Substitutions in a minibinder for a Rhabditida BTB domain protein

The target is a potassium channel tetramerisation-type BTB domain-containing protein from Rhabditida.

Target sequence: MSDSLIIRFNVGGTPMATLKTTFPVDSIFHKWFVSKTKASPFTSDKDGAYFVDRDPFSFGVVLNYFRLRKAGQLWEACLPKDPDRLAMLTQEADFFLLPQLRDQAICMLQLCSNKNDSNYINEMLSKSTSCPQGFEQKEDEEDF

Starting minibinder: NVPADFTPEDRRIDRRIRRYARYLIRNYIRDPEDKRILKADFKAAMNDLSLSIEERTEILVQFRRRVYRVAFEELRQ

All structures and binding effects here are computed rather than measured, so they may be mistaken.

What happens when the binder's arginine 22 goes to tyrosine and phenylalanine 72 to leucine?

Prediction: The mutant is a poorer predicted binder than the starting design. Arg22, in helix 1, lies against the target's terminal Phe144, while Phe72, in helix 3, covers the target's Thr90, Ile106 and Leu109. Leucine may fill that patch less well, but the mutant cannot be placed reliably. The starting design remains the current lead.

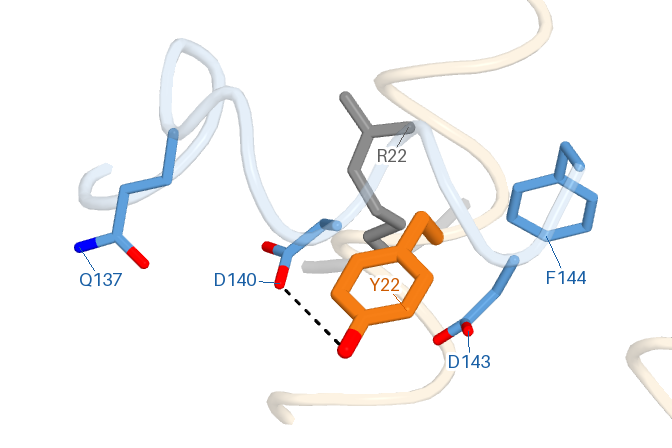
Arginine 22 to tyrosine near the target's Asp143 and Phe144, with the old side chain gray, the new one orange and target residues blue. Dashes in these pictures mark polar contacts in a single prediction; the text goes by what most predictions agree on, which may be fewer bonds.

How about tyrosine 28 to histidine with leucine 75 to lysine?

Prediction: Predicted binding is much weaker. Tyr28, in helix 1, rests on the target's Ala87, Met88 and Gln91, and Leu75, in helix 3, meets its Asp94. Lysine could in principle pair with that acid, while histidine offers less greasy surface than tyrosine. With no dependable model of the complex, the cause stays open.

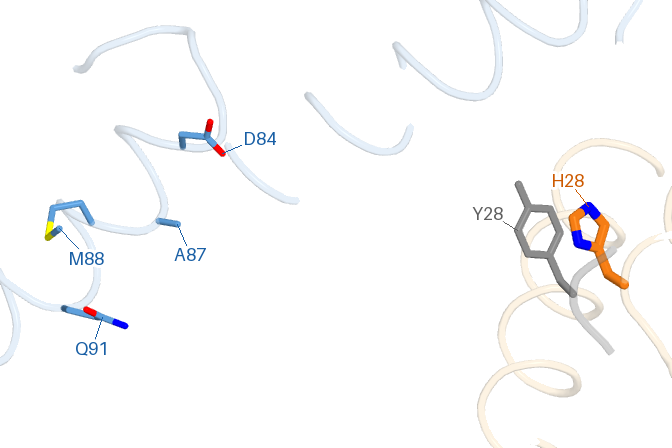
Tyrosine 28 to histidine, with the target's Asp84, Ala87, Met88 and Gln91.

What do arginine 65 to phenylalanine and alanine 71 to serine do in helix 3?

Prediction: The pair is predicted to be harmful. Arg65 forms a salt bridge with the target's Asp117 and hydrogen bonds to its Asn114 and the backbone of Cys112 and Ser113. Ala71 only grazes the target's Gln91. The new binding mode is uncertain, but a phenyl ring cannot supply arginine's polar bonds, a plausible cost.

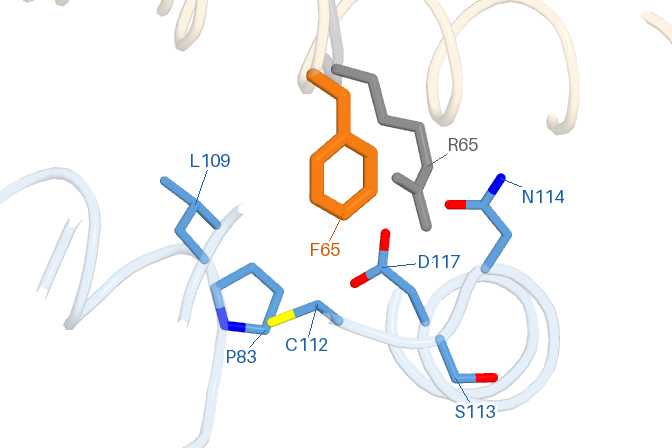
Arginine 65 to phenylalanine, with the target's Cys112, Ser113, Asn114 and Asp117.

What if arginine 18 and arginine 64 both go to tyrosine?

Prediction: This mutant is a poorer predicted binder. Arg18, in helix 1, touches the target's Phe144. Arg64, in helix 3, lies along the target's Pro83, Tyr120 and Ile121 and forms salt bridges with its Asp84 and Asp117. Losing the charge between those acids is the likelier problem, though no trustworthy structure emerges.

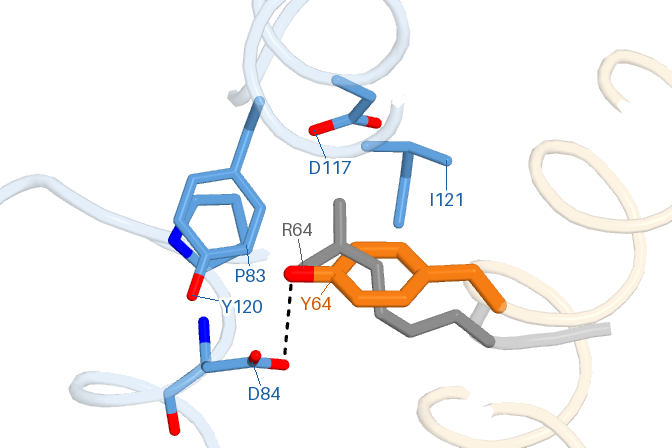
Arginine 64 to tyrosine, with the target's Asp84, Asp117, Tyr120 and Ile121.

How does arginine 22 to glutamate fare alongside phenylalanine 42 to tyrosine?

Prediction: Predicted binding is weaker. Arg22 and, from helix 2, Phe42 both contact the target's Phe144. That residue ends an acidic tail, which might repel a glutamate, but the mutant's position is too uncertain to tell.

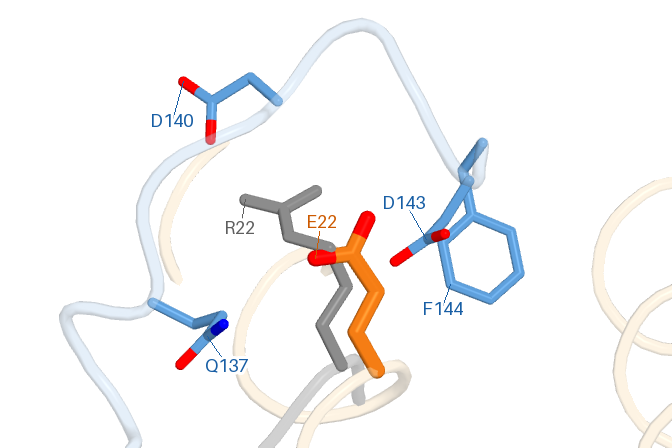
Arginine 22 to glutamate, with the target's Asp140, Asp143 and Phe144.

What comes of valine 61 to phenylalanine and phenylalanine 72 to isoleucine?

Prediction: Together they are predicted to be very harmful. In helix 3, Val61 sits against the target's Ile121, and Phe72 against its Thr90, Ile106 and Leu109. A ring in place of the compact valine could crowd the target's helix, although there is no convincing complex in which to check.

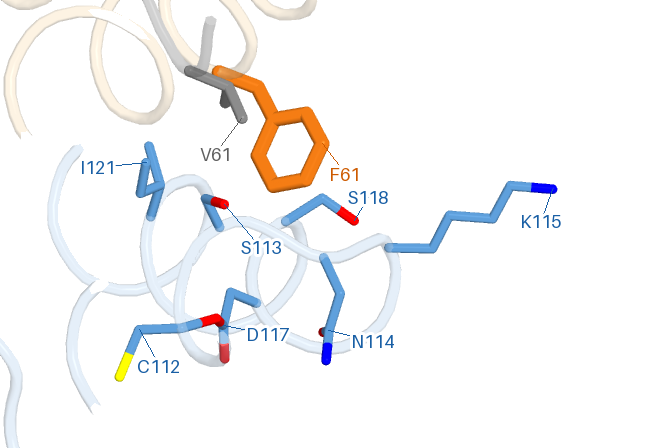
Valine 61 to phenylalanine, with the target's Asp117, Ser118 and Ile121.

And lysine 43 to tyrosine, combined with phenylalanine 72 to leucine?

Prediction: The result is a poorer predicted binder. Lys43, in helix 2, touches the target's Phe144, and the new contacts cannot be resolved. Both mutants with Leu72 fall behind, hinting that leucine suits the target's Ile106 patch poorly, but each carries another substitution.

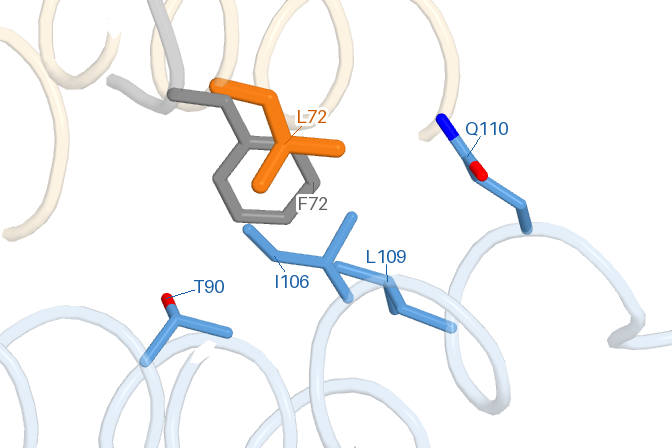
Phenylalanine 72 to leucine, with the target's Thr90, Ile106 and Leu109.

What is the effect of tyrosine 20 to phenylalanine with arginine 65 to isoleucine?

Prediction: Predicted binding is far weaker. Tyr20, in helix 1, hydrogen bonds to the target's Asp84 and nestles against its Ile121, Met124 and Phe135. Phenylalanine lacks the hydroxyl, and isoleucine cannot reproduce Arg65's bonds around the target's Asp117. Either loss could matter, and the mutant finds no well-defined placement.

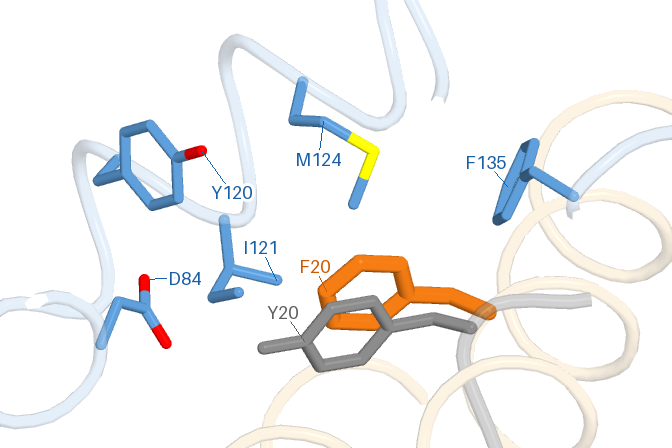
Tyrosine 20 to phenylalanine, with the target's Asp84, Ile121, Met124 and Phe135.

What about isoleucine 13 to methionine and arginine 18 to glutamate in helix 1?

Prediction: This combination is predicted to be harmful. Ile13 touches the target's Leu125, and Arg18 its Phe144. Methionine is more flexible than isoleucine, and glutamate may be unwelcome beside the acidic tail, but the modelled complex is too unreliable to separate these ideas.

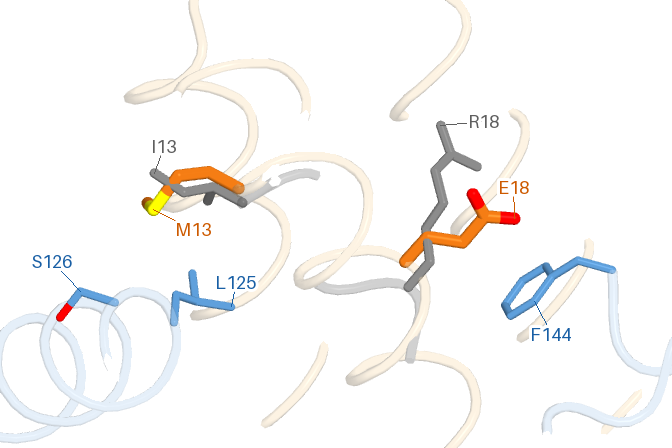
Isoleucine 13 to methionine and arginine 18 to glutamate, with the target's Leu125 and Phe144.

What follows from tyrosine 28 to phenylalanine plus alanine 71 to methionine?

Prediction: The mutant is a better predicted binder. Phe28 gives up tyrosine's hydrogen bond to the target's Asp84 backbone, yet keeps its ring against Ala87 and Met88 and its own backbone bond to Gln91. Where Ala71 scarcely reached the target, Met71 lies across Ala87, Thr90 and Gln91. Fuller coverage of this target helix may explain the gain, though neither substitution is tested alone. Both carry forward in the current lead.

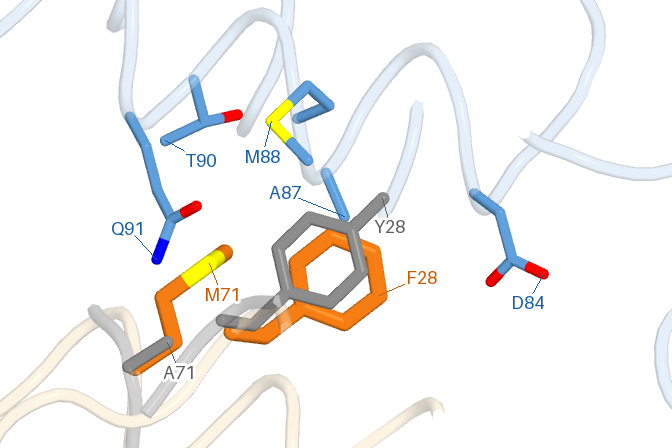
Tyrosine 28 to phenylalanine and alanine 71 to methionine, with the target's Ala87, Met88, Thr90 and Gln91.

How do phenylalanine 28 to tryptophan and arginine 64 to alanine compare with the current lead?

Prediction: Predicted binding is much weaker. Alanine can replace neither Arg64's salt bridge to the target's Asp117 nor its contact with Tyr120 and Ile121. Tryptophan may also be too bulky for Phe28's place on the target's Ala87 and Met88. Both are inferences, since no credible complex is obtained.

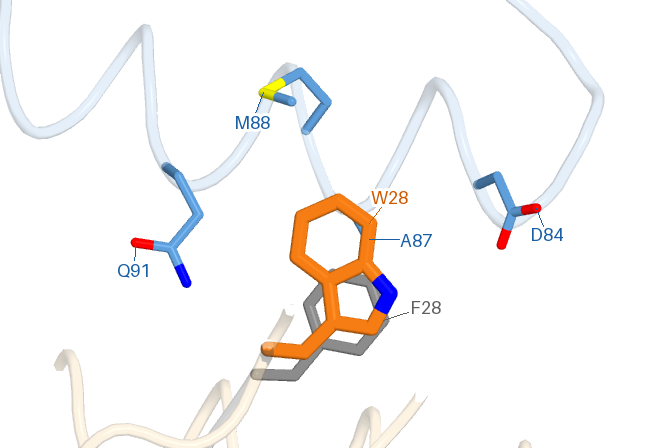
Phenylalanine 28 to tryptophan, with the target's Asp84, Ala87, Met88 and Gln91.

What happens in helix 1 with arginine 16 to lysine and tyrosine 23 to tryptophan?

Prediction: These are predicted to be helpful. Arg16 bonds to the target's Glu136 and the backbone of Met124 and Leu125, but sits near the like charge of its Lys127. The binder's Lys16 stays against Leu125 and bonds to the Lys127 backbone instead. Trp23 keeps tyrosine's contact with the target's Phe135 and trades Pro132 for Asp84. The binder's Tyr68 also gains a bond to the target's Pro83 backbone. Less repulsion and a broader ring may both contribute, and the pair joins the current lead.

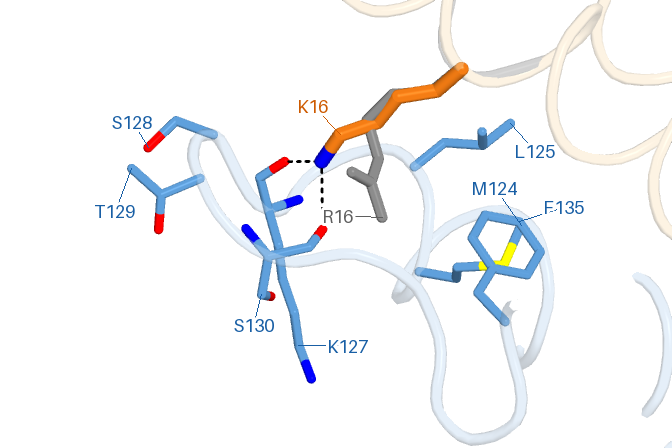
Arginine 16 to lysine, with the target's Met124, Leu125, Lys127 and Phe135.

Where do tyrosine 20 to isoleucine and phenylalanine 72 to tyrosine take the design?

Prediction: They make a far poorer predicted binder. Ile20 still touches the target's Met124 but loses tyrosine's hydrogen bond and contact with Asp84. Tyr72 keeps only the target's Ile106, letting go of Thr90 and Leu109. The binder's Arg64 gains a salt bridge to the target's Asp84, while Leu60 and Tyr68 lose contacts. Both mutants lacking Tyr20 fare badly, which suggests its hydroxyl matters.

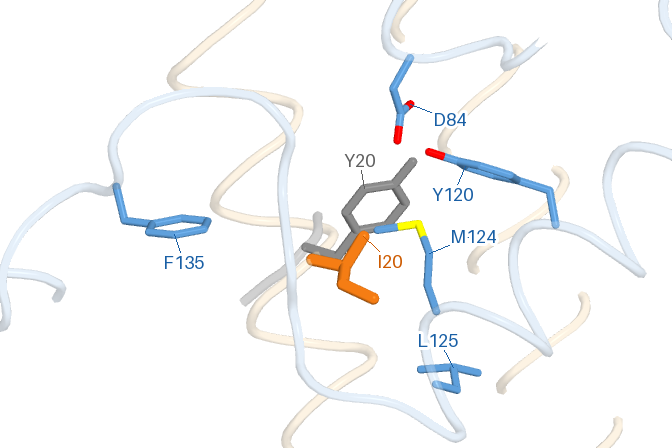
Tyrosine 20 to isoleucine, with the target's Asp84 and Met124.

What if helix 3 takes tyrosine 68 to phenylalanine and phenylalanine 72 to isoleucine?

Prediction: Predicted binding is stronger. Phe68 stays against the target's Pro83, Ala87 and Leu109 but loses the hydrogen bonds to Pro83 and Asp84. Ile72 retains only the target's Ile106. These losses do not explain the gain, but the helix may seat better: the binder's Val61 now reaches the target's Asp117 and Ser118, and Arg64 pairs with its Asp84. Ile72's success here also casts suspicion on its earlier partner, Phe61. The current lead takes both substitutions.

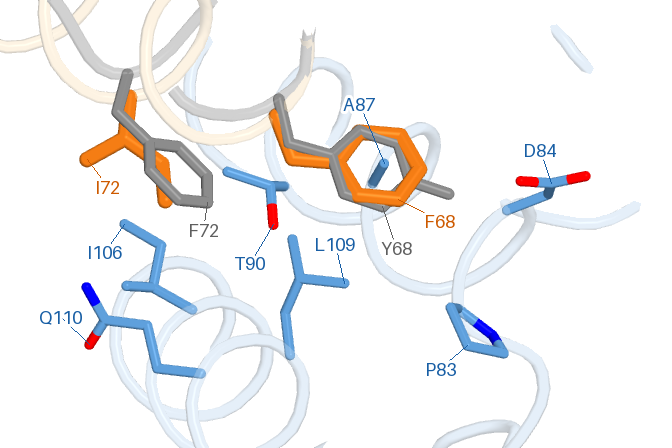
Tyrosine 68 to phenylalanine and phenylalanine 72 to isoleucine, with the target's Pro83, Ala87, Ile106 and Leu109.

What results when arginine 18 and arginine 19 each go to tyrosine?

Prediction: The pair is predicted to be harmless, with no clear gain. In helix 1, Tyr18 settles against the target's Phe144, which arginine only brushes in the current lead. Tyr19 exchanges the target's Phe135 for Cys131. These loop contacts seem adaptable, so Tyr64 was probably the liability when paired with Tyr18 earlier. The current lead is unchanged.

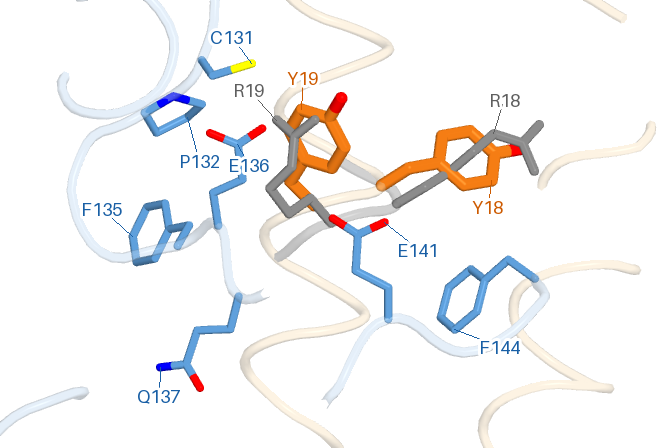
Arginine 18 and arginine 19 to tyrosine, with the target's Cys131, Phe135 and Phe144.

How does helix 1 respond to aspartate 10 to glutamate and alanine 21 to tyrosine?

Prediction: This is a much poorer predicted binder. Neither acid at position 10 makes lasting contact. Ala21 sits against the target's Phe144, whereas Tyr21 only skims it and Ile121. Despite new contacts elsewhere, the binder's Lys16 loses the target's Leu125 and Lys127, and Tyr20 loses its Ile121. The large ring probably shifts the helix.

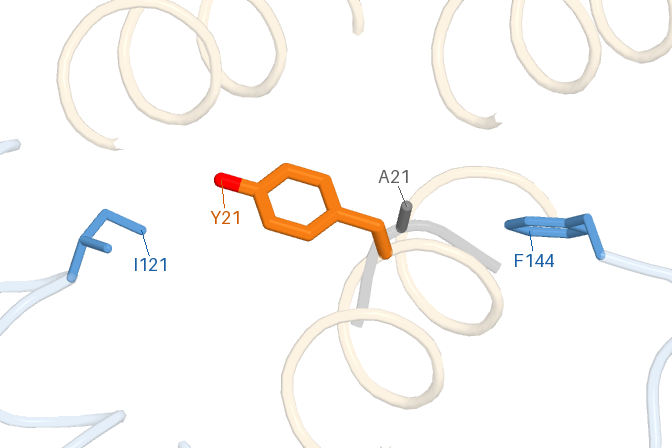
Alanine 21 to tyrosine, with the target's Ile121 and Phe144.

What do isoleucine 17 to alanine and phenylalanine 68 to tyrosine bring?

Prediction: Predicted binding is about the same. Ala17, in helix 1, still touches the target's Leu125, and the binder's Arg12 gains a bond to its Ser126 backbone. Tyr68 keeps phenylalanine's contacts and hydrogen bonds to the target's Asp84 again, while Arg64 loses its salt bridge to that acid. One interaction may simply replace the other. Neither substitution is kept.

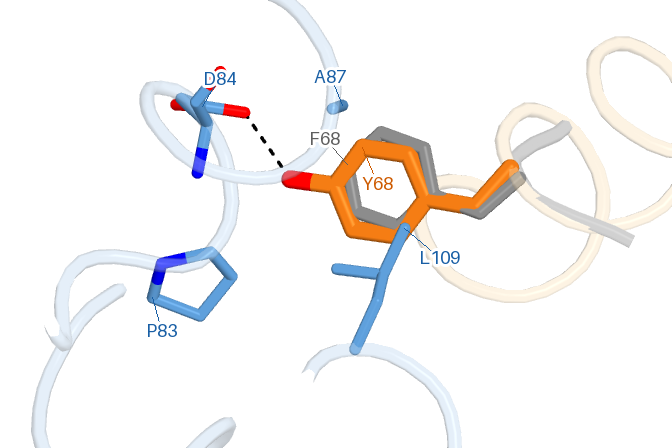
Phenylalanine 68 to tyrosine, with the target's Pro83, Asp84, Ala87 and Leu109.

The best design overall carries Lys16, Trp23, Phe28, Phe68, Met71 and Ile72. It is a far better predicted binder than the starting design, and its interface is modelled with confidence.

Final sequence: NVPADFTPEDRRIDRKIRRYARWLIRNFIRDPEDKRILKADFKAAMNDLSLSIEERTEILVQFRRRVFRVMIEELRQ

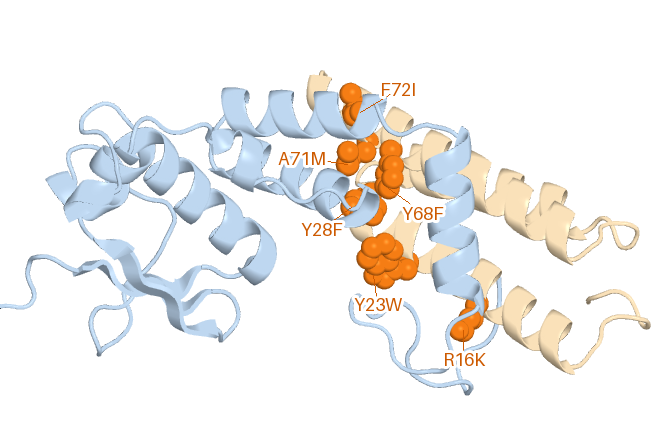
The final complex, with the target pale blue, the binder pale orange and side chains that differ from the start as orange spheres.

Because substitutions come in pairs, lessons about single positions are tentative. The predictions favor nonpolar cover for the target's helical surface from Pro83 to Leu109: phenylalanine at binder position 28, a phenylalanine or tyrosine ring at 68, methionine at 71 and, alongside Phe68, isoleucine at 72. For the target's Asp84 and Asp117, they favor keeping the binder's Tyr20, Arg64 and Arg65, since every mutant replacing one has weaker predicted binding. Lys16 and Trp23 together suit the target's Lys127 and Phe135 loop, while binder positions 17 to 19 appear to allow some variation.

The predictions argue against large rings at binder positions 21 and 61, near the target's Ile121, and against glutamate at 18 or 22, beside its acidic tail. Histidine or tryptophan at 28 and leucine or tyrosine at 72 appear only in poorer predicted binders and are best treated with caution.